Nanobody variants against TusD

How can one binder cover a greasy patch of helices while also satisfying the polar backbone of a neighbouring strand, with charged side chains close by? That is the problem at this site on TusD, a sulfurtransferase complex subunit from Oceanospirillaceae. All structures and binding effects here are computed, and only experiments could confirm them.

Target sequence: MATFSLLLTQSPHSGISHTLAQQFARSLLSQGHTLQRVFFYQDAVFAALGTQNPVQGQPSISQQWQALATEHGFSLQVCIANALRRGVVDKTEQQRYNLPTDTLAEGFELAGLGEMAEAALDSDRIIDF

Starting nanobody: DVQLVESGGGLVQAGGSLRLSCAASGFTSSIAFEYWGRQAPGKGREWVSGIAVIEGDIAYASSVKGRFTISRDNAKNTLYLQMNNLKPEDTALYYCARIKFSAVPSRDAAYWGQGTQVTVSS

Here is the predicted structure of the unmutated complex.
């Protein structure tokens, strides 16, 4: 039994990295391992937008991650600097920077480099996508 | 082929300064987090400071904020930690680490150096 964290850097709207990460998460959890958190970095932060209109009858990428995190109890952490530069903002940062609206989907949290470094210290394995 | 090598540790009196270096080699991607951690005798490891290599975003642990400065020379692929106003509680093995980003799952996304000893006498 090992403790995992996942790192994503690619947009959920191009390539297959988010699909691979979700499949990997399901596999490690089914084998009795623990997943502490998923970090979203660079363009991967777009997965945390709550303002997405998915194809009819399909969950959005944020809904897919929310469902998986809720089912298995791991955190969805989004790099705050990357998020702000890409229009992914929570209510706190919306007010701080006087932006028109907040856009962060429920279940995701903005996080800094300290949380990413702690994942490396607290996890047996860190898998990037 | 992948290597992280720390240097610059030593014995220093309280209130003094040291500059640590971490030379990285064998990495093919510039998308990475690099950070300094430390481990005092008989204690767990703790992170100290980190930098996002491309974006340049920087963070510090509260215990070192205002005293330590992280920087990076991208041309030399070298990470630095300037440690000022050192205290006896800063005594530890200091190591650098790099979290590699890849589009393919990897067993070892984190790489560690062997560390350099910093001892602060009172």
């Amino acid at each position: 039994m090992a403790t995992f964290s996942l790192l994503l850097t690619q947009s959920p709207h191009s390539g297959i990295s988010h699909t691979l990460a979700q499949q990997f998460a399901r596999s490690l959890l089914s084998q009795g391992h623990t997943l502490q958190r998923v970090f979203f970095y660079q363009d991967a932060v777009f997965a945390a937008l709550g303002t997405q209109n998915p194809v009819q009858g399909q969950p959005s990428i944020s809904q897919q991650w929310q469902a998986l995190a809720t089912e298995h109890g791991f955190s969805l952490q989004v790099c705050i600097a990357n998020a702000l530069r890409r229009g992914v903002v929570d209510k706190t940062e919306q007010q701080r920077y006087n932006l028109p609206t907040d856009t962060l989907a429920e279940g995701f949290e903005l996080a800094g480099l300290g949380e990413m470094a702690e994942a490396a210290l607290d996890s047996d394995r860190i898998i990037d996508f | 082929d992948v290597q992280l090598v720390e240097s610059g540790g030593g014995l220093v009196q309280a209130g003094g300064s040291l500059r640590l270096s971490c030379a990285a080699s064998g990495f093919t991607s510039s998308i990475a987090f690099e950070y300094w951690g430390r481990q005092a005798p008989g204690k767990g490891r703790e992170w100290v400071s980190g930098i996002a290599v491309i974006e340049g975003d920087i963070a510090y642990a509260s215990s070192v904020k205002g005293r330590f400065t992280i920087s990076r020379d991208n041309a030399k692929n070298t990470l630095y930690l300037q440690m000022n106003n050192l205290k006896p509680e800063d005594t530890a093995l200091y190591y650098c680490a790099r979290i590699k980003f890849s589009a393919v799952p990897s067993r070892d996304a984190a790489y560690w150096g062997q560390g350099t000893q910093v001892t602060v006498s009172s």

Numbering runs sequentially along each chain, without an antibody scheme. Initially, binder Phe33, Tyr35 and Trp47 cover the target helix spanning Leu113 to Leu121, the CDR2 loop meets polar side chains, and CDR3 follows the target strand from Arg125 to Phe129. Every change is made in the nanobody, on the best design so far, called the parent.

What happens when Phe33Ser in CDR1 joins Gly50Asp and Asp57Asn in CDR2?

Prediction: The set is harmless, and the parent stays. Ser33 keeps target Leu113 but loses Tyr41 and Met116, while Asn57 trades a salt bridge with target Arg85 for a hydrogen bond to Tyr97. Asp50 bonds to the backbone of target Gly114. The nanobody sits differently, so new contacts may offset the losses.

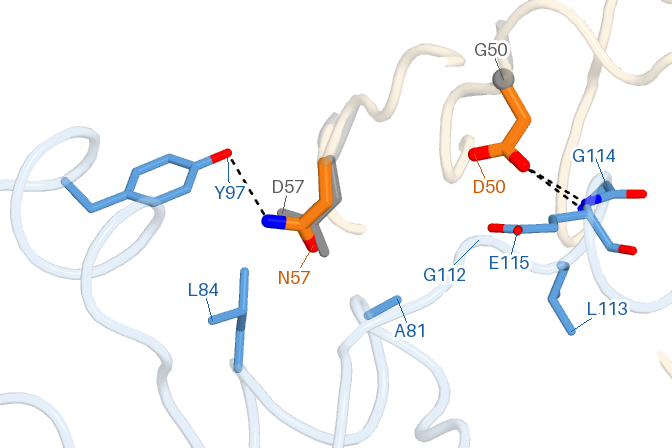
Asp57Asn and Gly50Asp near target Tyr97 and Gly114, with the old binder laid onto the new pose, old side chains gray, new ones orange and target residues blue. In every panel, a dashed line is a polar contact in that particular model; the text follows the consensus of the predictions, so the two can differ.

How about Ile51Tyr in CDR2, with Ile99Trp and Phe101Lys in CDR3?

Prediction: Binding is about as likely, by the model, so nothing is kept. Tyr51 makes no lasting contact. Trp99 extends beyond target Ala120 to Leu7, Met116, Ala119 and Ile126, while Lys101 gives up the ring's packing against target Leu7, Thr9 and Tyr41. One aromatic may be compensating for the other.

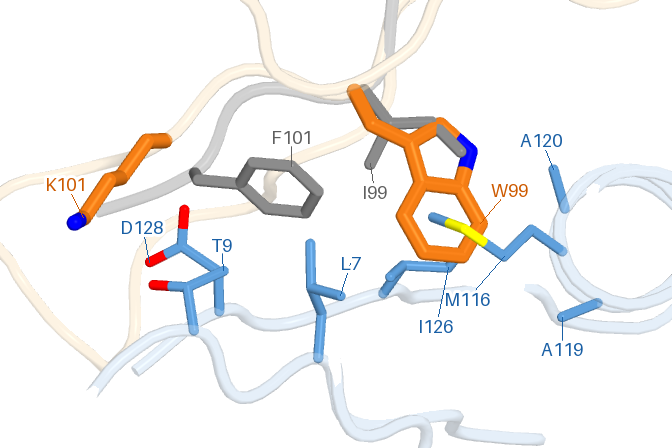
Ile99Trp and Phe101Lys among target Leu7, Thr9, Met116 and Ile126.

Suppose we combine Glu55Trp and Asp57Lys in CDR2 with Ser102Asn in CDR3?

Prediction: The modelled interface deteriorates, and the nanobody cannot be placed reliably. In the parent, Glu55 hydrogen-bonds to target Gln42 and Asn82, and Asp57 pairs with target Arg85. Lysine facing that arginine could be repelled, though no single change can be blamed.

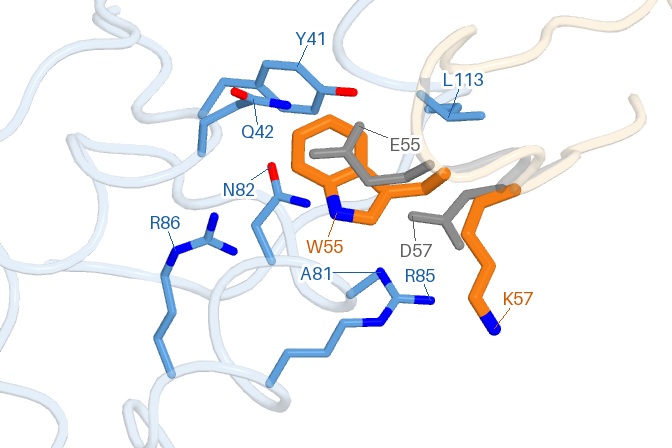
Glu55Trp and Asp57Lys laid onto the parent's pose, near target Gln42, Asn82 and Arg85.

What does Ser102Ala do alone?

Prediction: It is predicted to be harmful, leaving the binding geometry uncertain. Ser102 bonds to target Asp128 through backbone, which alanine also has, so that contact does not explain the loss. Perhaps the hydroxyl helps shape the loop.

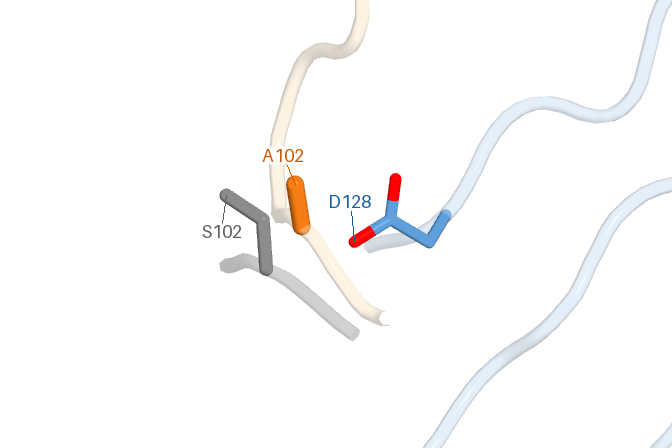
Ser102Ala laid onto the parent's pose beside target Asp128.

And Tyr35Pro, in CDR1?

Prediction: This design is less likely to bind, by the model. Tyr35 rests against target Ala117 and Ala120, whose small side chains leave room for a ring. No dependable arrangement emerges with proline, which may both remove that cover and distort the binder's backbone.

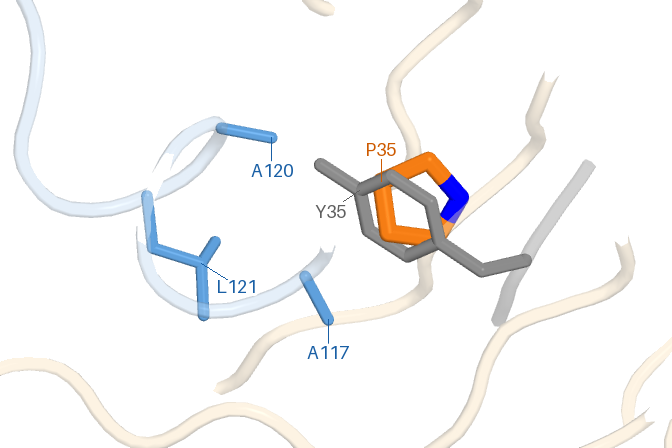
Tyr35Pro opposite target Ala117, Ala120 and Leu121.

What follows from Val104Lys in CDR3?

Prediction: The change is harmful, and the model finds no convincing placement. Val104 only grazes target Asp128, so lost contacts offer little explanation. A nearby acid evidently does not guarantee that lysine will help.

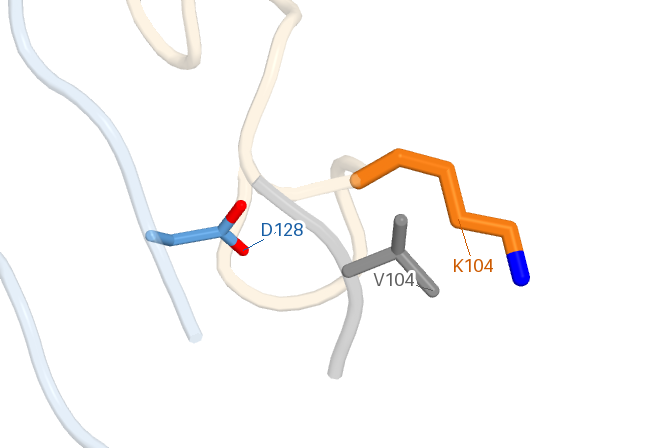
Val104Lys near target Asp128.

How do Asp57Trp, Ser102Asn and Ala109Ile fare together?

Prediction: Binding becomes less likely, by the model, with no trustworthy complex to inspect. Tryptophan removes the charge that paired with target Arg85. Binder Ala109 lies backbone to backbone with target Ile126, where a branched side chain might crowd the pairing, but the effects cannot be separated.

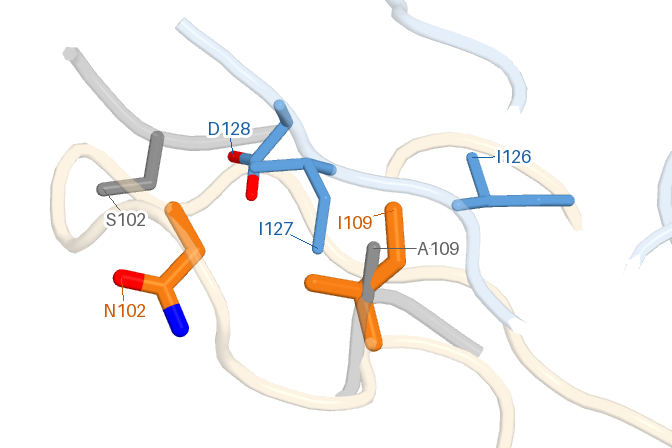
Ala109Ile and Ser102Asn along target Ile126, Ile127 and Asp128.

Where does Ser106Lys, also in CDR3, take us?

Prediction: It is predicted to be harmless, and the parent remains. Serine hardly reaches the target, whereas lysine lays its long chain against target Phe24, Ile127 and Phe129. Losses elsewhere may cancel that gain, including binder Pro105 against target Phe129 and the bond from Glu55 to target Gln42.

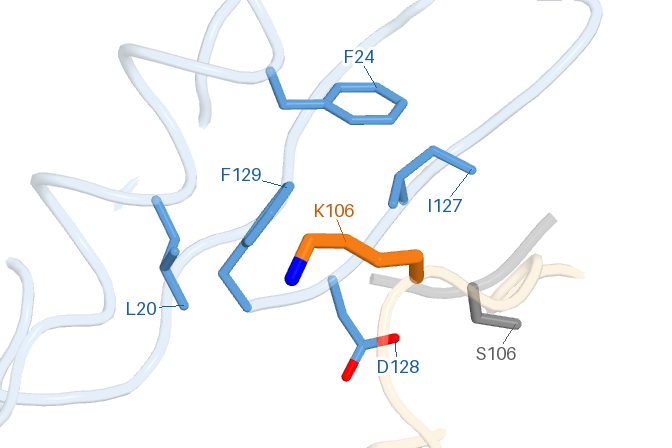
Ser106Lys beside target Phe24, Ile127 and Phe129.

What if CDR3 receives Lys100Asp, Ala103Gly and Ala110Asp?

Prediction: The modelled interface improves greatly, and this design becomes the parent. Ala103 merely brushed target Phe129, but Gly103 makes a backbone hydrogen bond to target Asp128. Asp110 settles against target Ile126, while position 100 still scarcely meets the target. Glycine allows backbone angles that alanine resists and may let the loop fit the strand, although this comparison alone cannot assign credit.

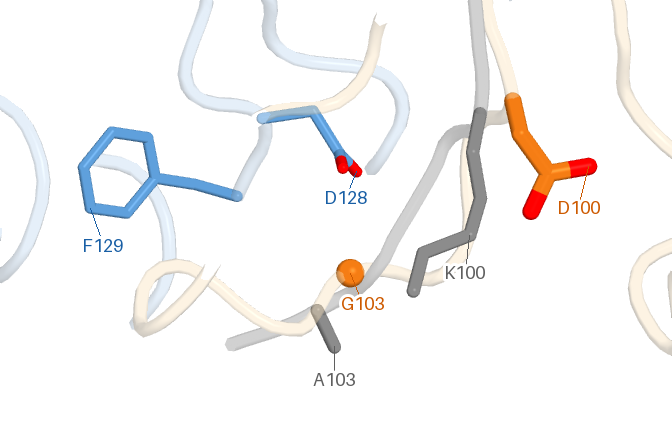
Ala103Gly and Lys100Asp near target Asp128 and Phe129.

On this parent, what is the effect of Ser102Thr?

Prediction: It is predicted to be helpful and is carried forward. Ser102 has only a glancing contact with target Asp128 in this parent, and Thr102 regains the backbone hydrogen bond. Its branched side chain may steady the loop, apparently outweighing the lost contacts between binder Trp47 and target Glu118.

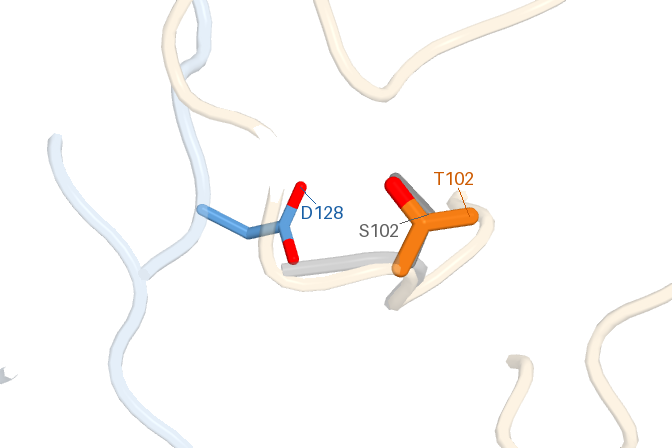
Ser102Thr beside target Asp128.

What comes of Val104Ile?

Prediction: The modelled interface holds level, and the change is not adopted. Both side chains only skim target Asp128, so the extra carbon seems to find nothing to cover.

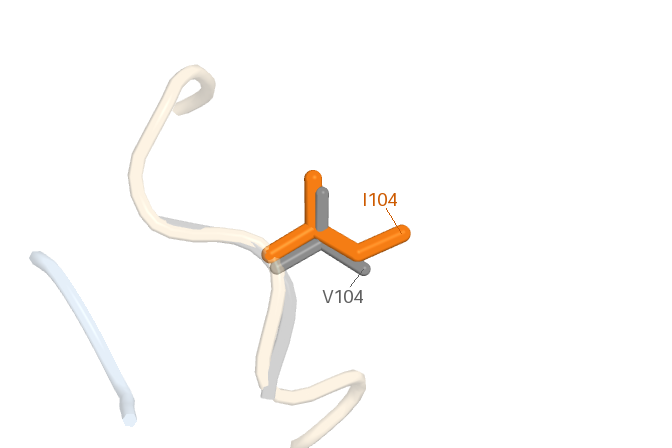
Val104Ile, with no target residue close enough to draw.

How does the model respond to Tyr35Leu, Pro105Phe and Asp108Gln?

Prediction: The design is far less likely to bind, and its position on the target is unresolved. The parent sets Tyr35 against target Ala117, Pro105 against target Phe129, and Asp108 in a salt bridge with target Arg125. Glutamine cannot supply that charge, and replacing proline may loosen CDR3, but any of the three could contribute.

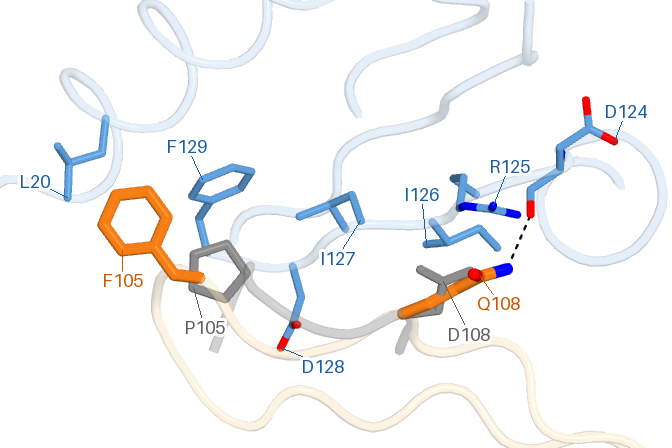
Asp108Gln and Pro105Phe near target Arg125 and Phe129.

What about Thr102Lys, Arg107Tyr and Ala109Asp?

Prediction: Together they are very harmful. Lys102 retains the backbone bond to target Asp128, and Tyr107 adds packing against target Phe24 and Ile127. However, Asp109 exchanges the backbone pairing with target Ile126 for a bond to the backbone of target Asp128, bringing two negative charges together. That repulsion, with the lost salt bridge from binder Asp108 to target Arg125, plausibly outweighs the added packing.

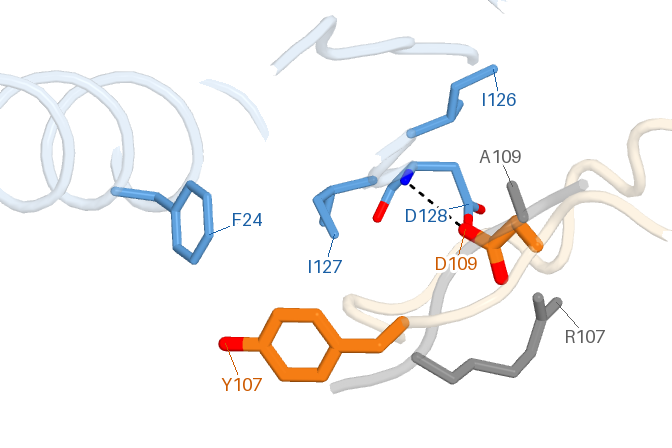
Ala109Asp and Arg107Tyr with target Phe24, Ile126, Ile127 and Asp128.

Suppose the changes are Phe33Ile, Asp100Asn and Thr102Ile?

Prediction: The modelled interface deteriorates. Ile33 keeps target Leu113 and Met116 but swaps Ala117 for Tyr41, and binder Trp47 loses target Leu121. Asn100 stays peripheral and Ile102 preserves the backbone bond, so these modest shifts identify no clear cause.

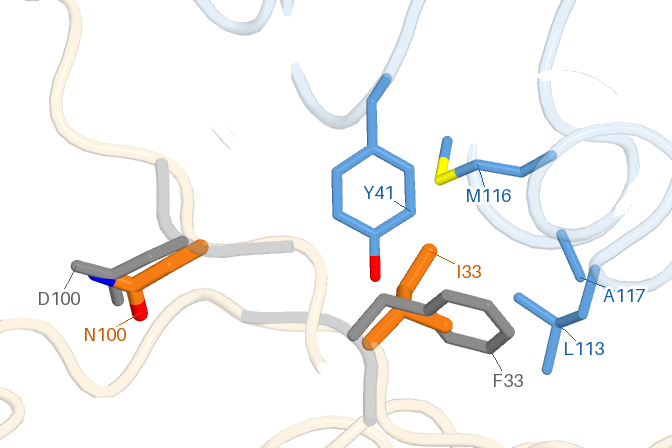
Phe33Ile and Asp100Asn, with target Tyr41, Leu113, Met116 and Ala117.

What does Gly103Ala do by itself?

Prediction: Binding is much less likely, by the model. The backbone bond to target Asp128 survives, so the contacts do not account for the drop. This reversal does isolate glycine as important in this parent, perhaps because even a methyl group strains the loop.

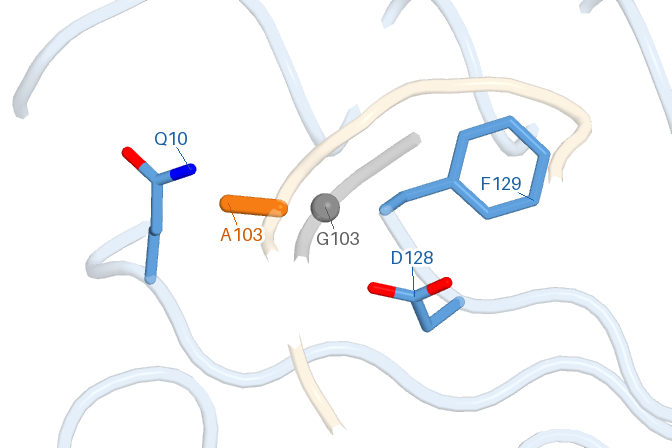
Gly103Ala near target Gln10, Asp128 and Phe129.

How do Phe33His, Phe101Tyr and Gly103Glu work out?

Prediction: The combination is predicted to be severely harmful, and no credible docking results. Both phenylalanines lie on largely nonpolar surface, sharing target Met116, and more polar rings may suit it poorly. Glutamate also replaces the important glycine and brings an acid toward target Asp128, which might be enough alone.

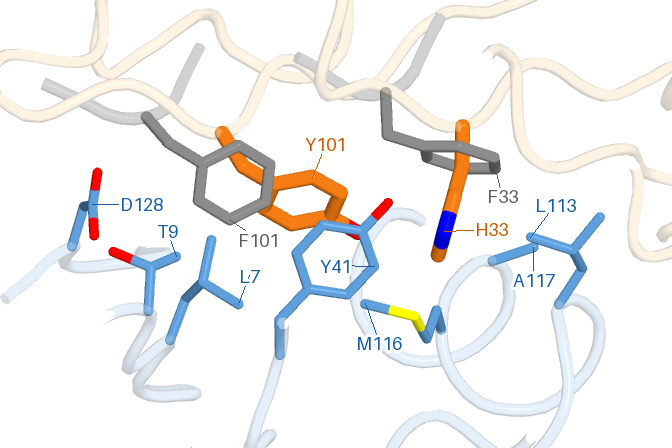
Phe101Tyr and Phe33His among target Leu7, Tyr41, Leu113 and Met116.

And Tyr35Val?

Prediction: The change is harmful. Valine still meets target Ala117, and binder Trp112 even gains target Ala120, so the contacts leave the result unexplained. The larger tyrosine may fill the space over the helix better.

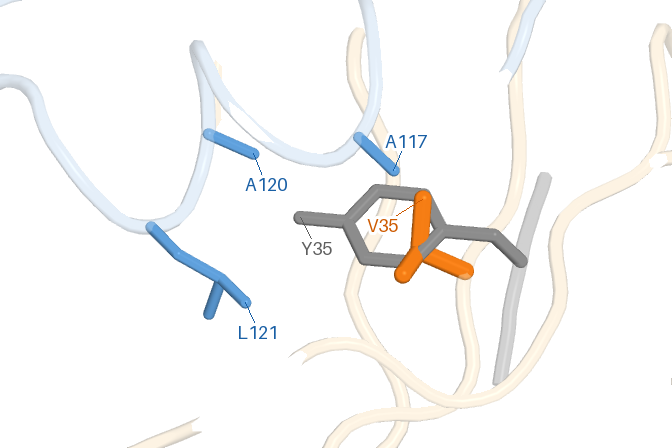
Tyr35Val facing target Ala117, Ala120 and Leu121.

What happens with Phe101Leu, Thr102Ser and Asp110Leu?

Prediction: The modelled interface deteriorates sharply. Leu101 loses target Met116 while gaining Asp128, Ser102 gives up its backbone bond, and binder Asp57 loses its salt bridge with target Arg85. Leu110 adds packing against target Ala120, apparently too little to compensate. The result fits the earlier preference for threonine without isolating it.

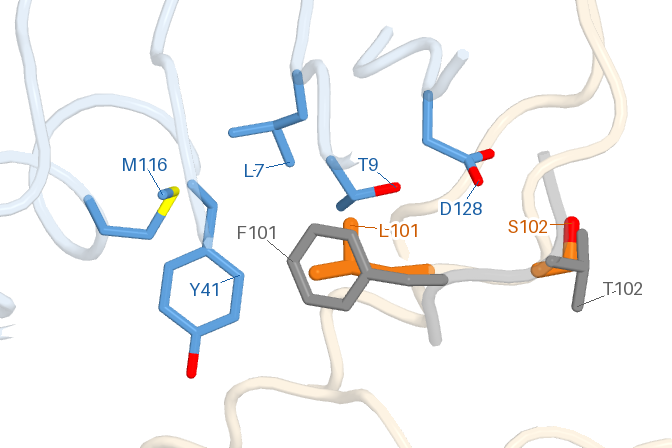
Phe101Leu and Thr102Ser near target Leu7, Tyr41, Met116 and Asp128.

The best design overall carries Lys100Asp, Ser102Thr, Ala103Gly and Ala110Asp. Its interface is confidently modelled, and it is predicted to be far more likely to bind than the start.

Final sequence: DVQLVESGGGLVQAGGSLRLSCAASGFTSSIAFEYWGRQAPGKGREWVSGIAVIEGDIAYASSVKGRFTISRDNAKNTLYLQMNNLKPEDTALYYCARIDFTGVPSRDADYWGQGTQVTVSS

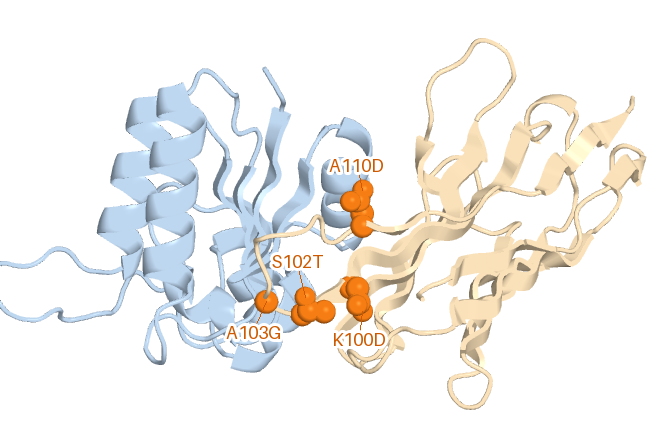
The whole final complex, with the target pale blue, the binder pale orange and side chains that differ from the start as orange spheres.

So what does this target want? The predictions favor a CDR3 that hydrogen-bonds along its strand, with Thr102 and Gly103 at target Asp128 and a small Ala109 paired with target Ile126. Aromatic side chains cover the nonpolar surface: Phe33, Tyr35 and Trp47 over the helix, and Phe101 against target Leu7, Tyr41 and Met116. Acids serve the polar margins, with Glu55 at target Gln42 and Asn82, Asp57 at target Arg85, and Asp108 at target Arg125. Single changes support Tyr35, Thr102 and Gly103 directly, whereas the others, like Asp100 and Asp110, rest on contacts or grouped changes.

The predictions argue against a side chain at binder position 103, proline or valine at 35, alanine at 102 and lysine at 104. More tentatively, they discourage removing the acids that face the target's arginines or placing an acid at binder position 109, beside target Asp128.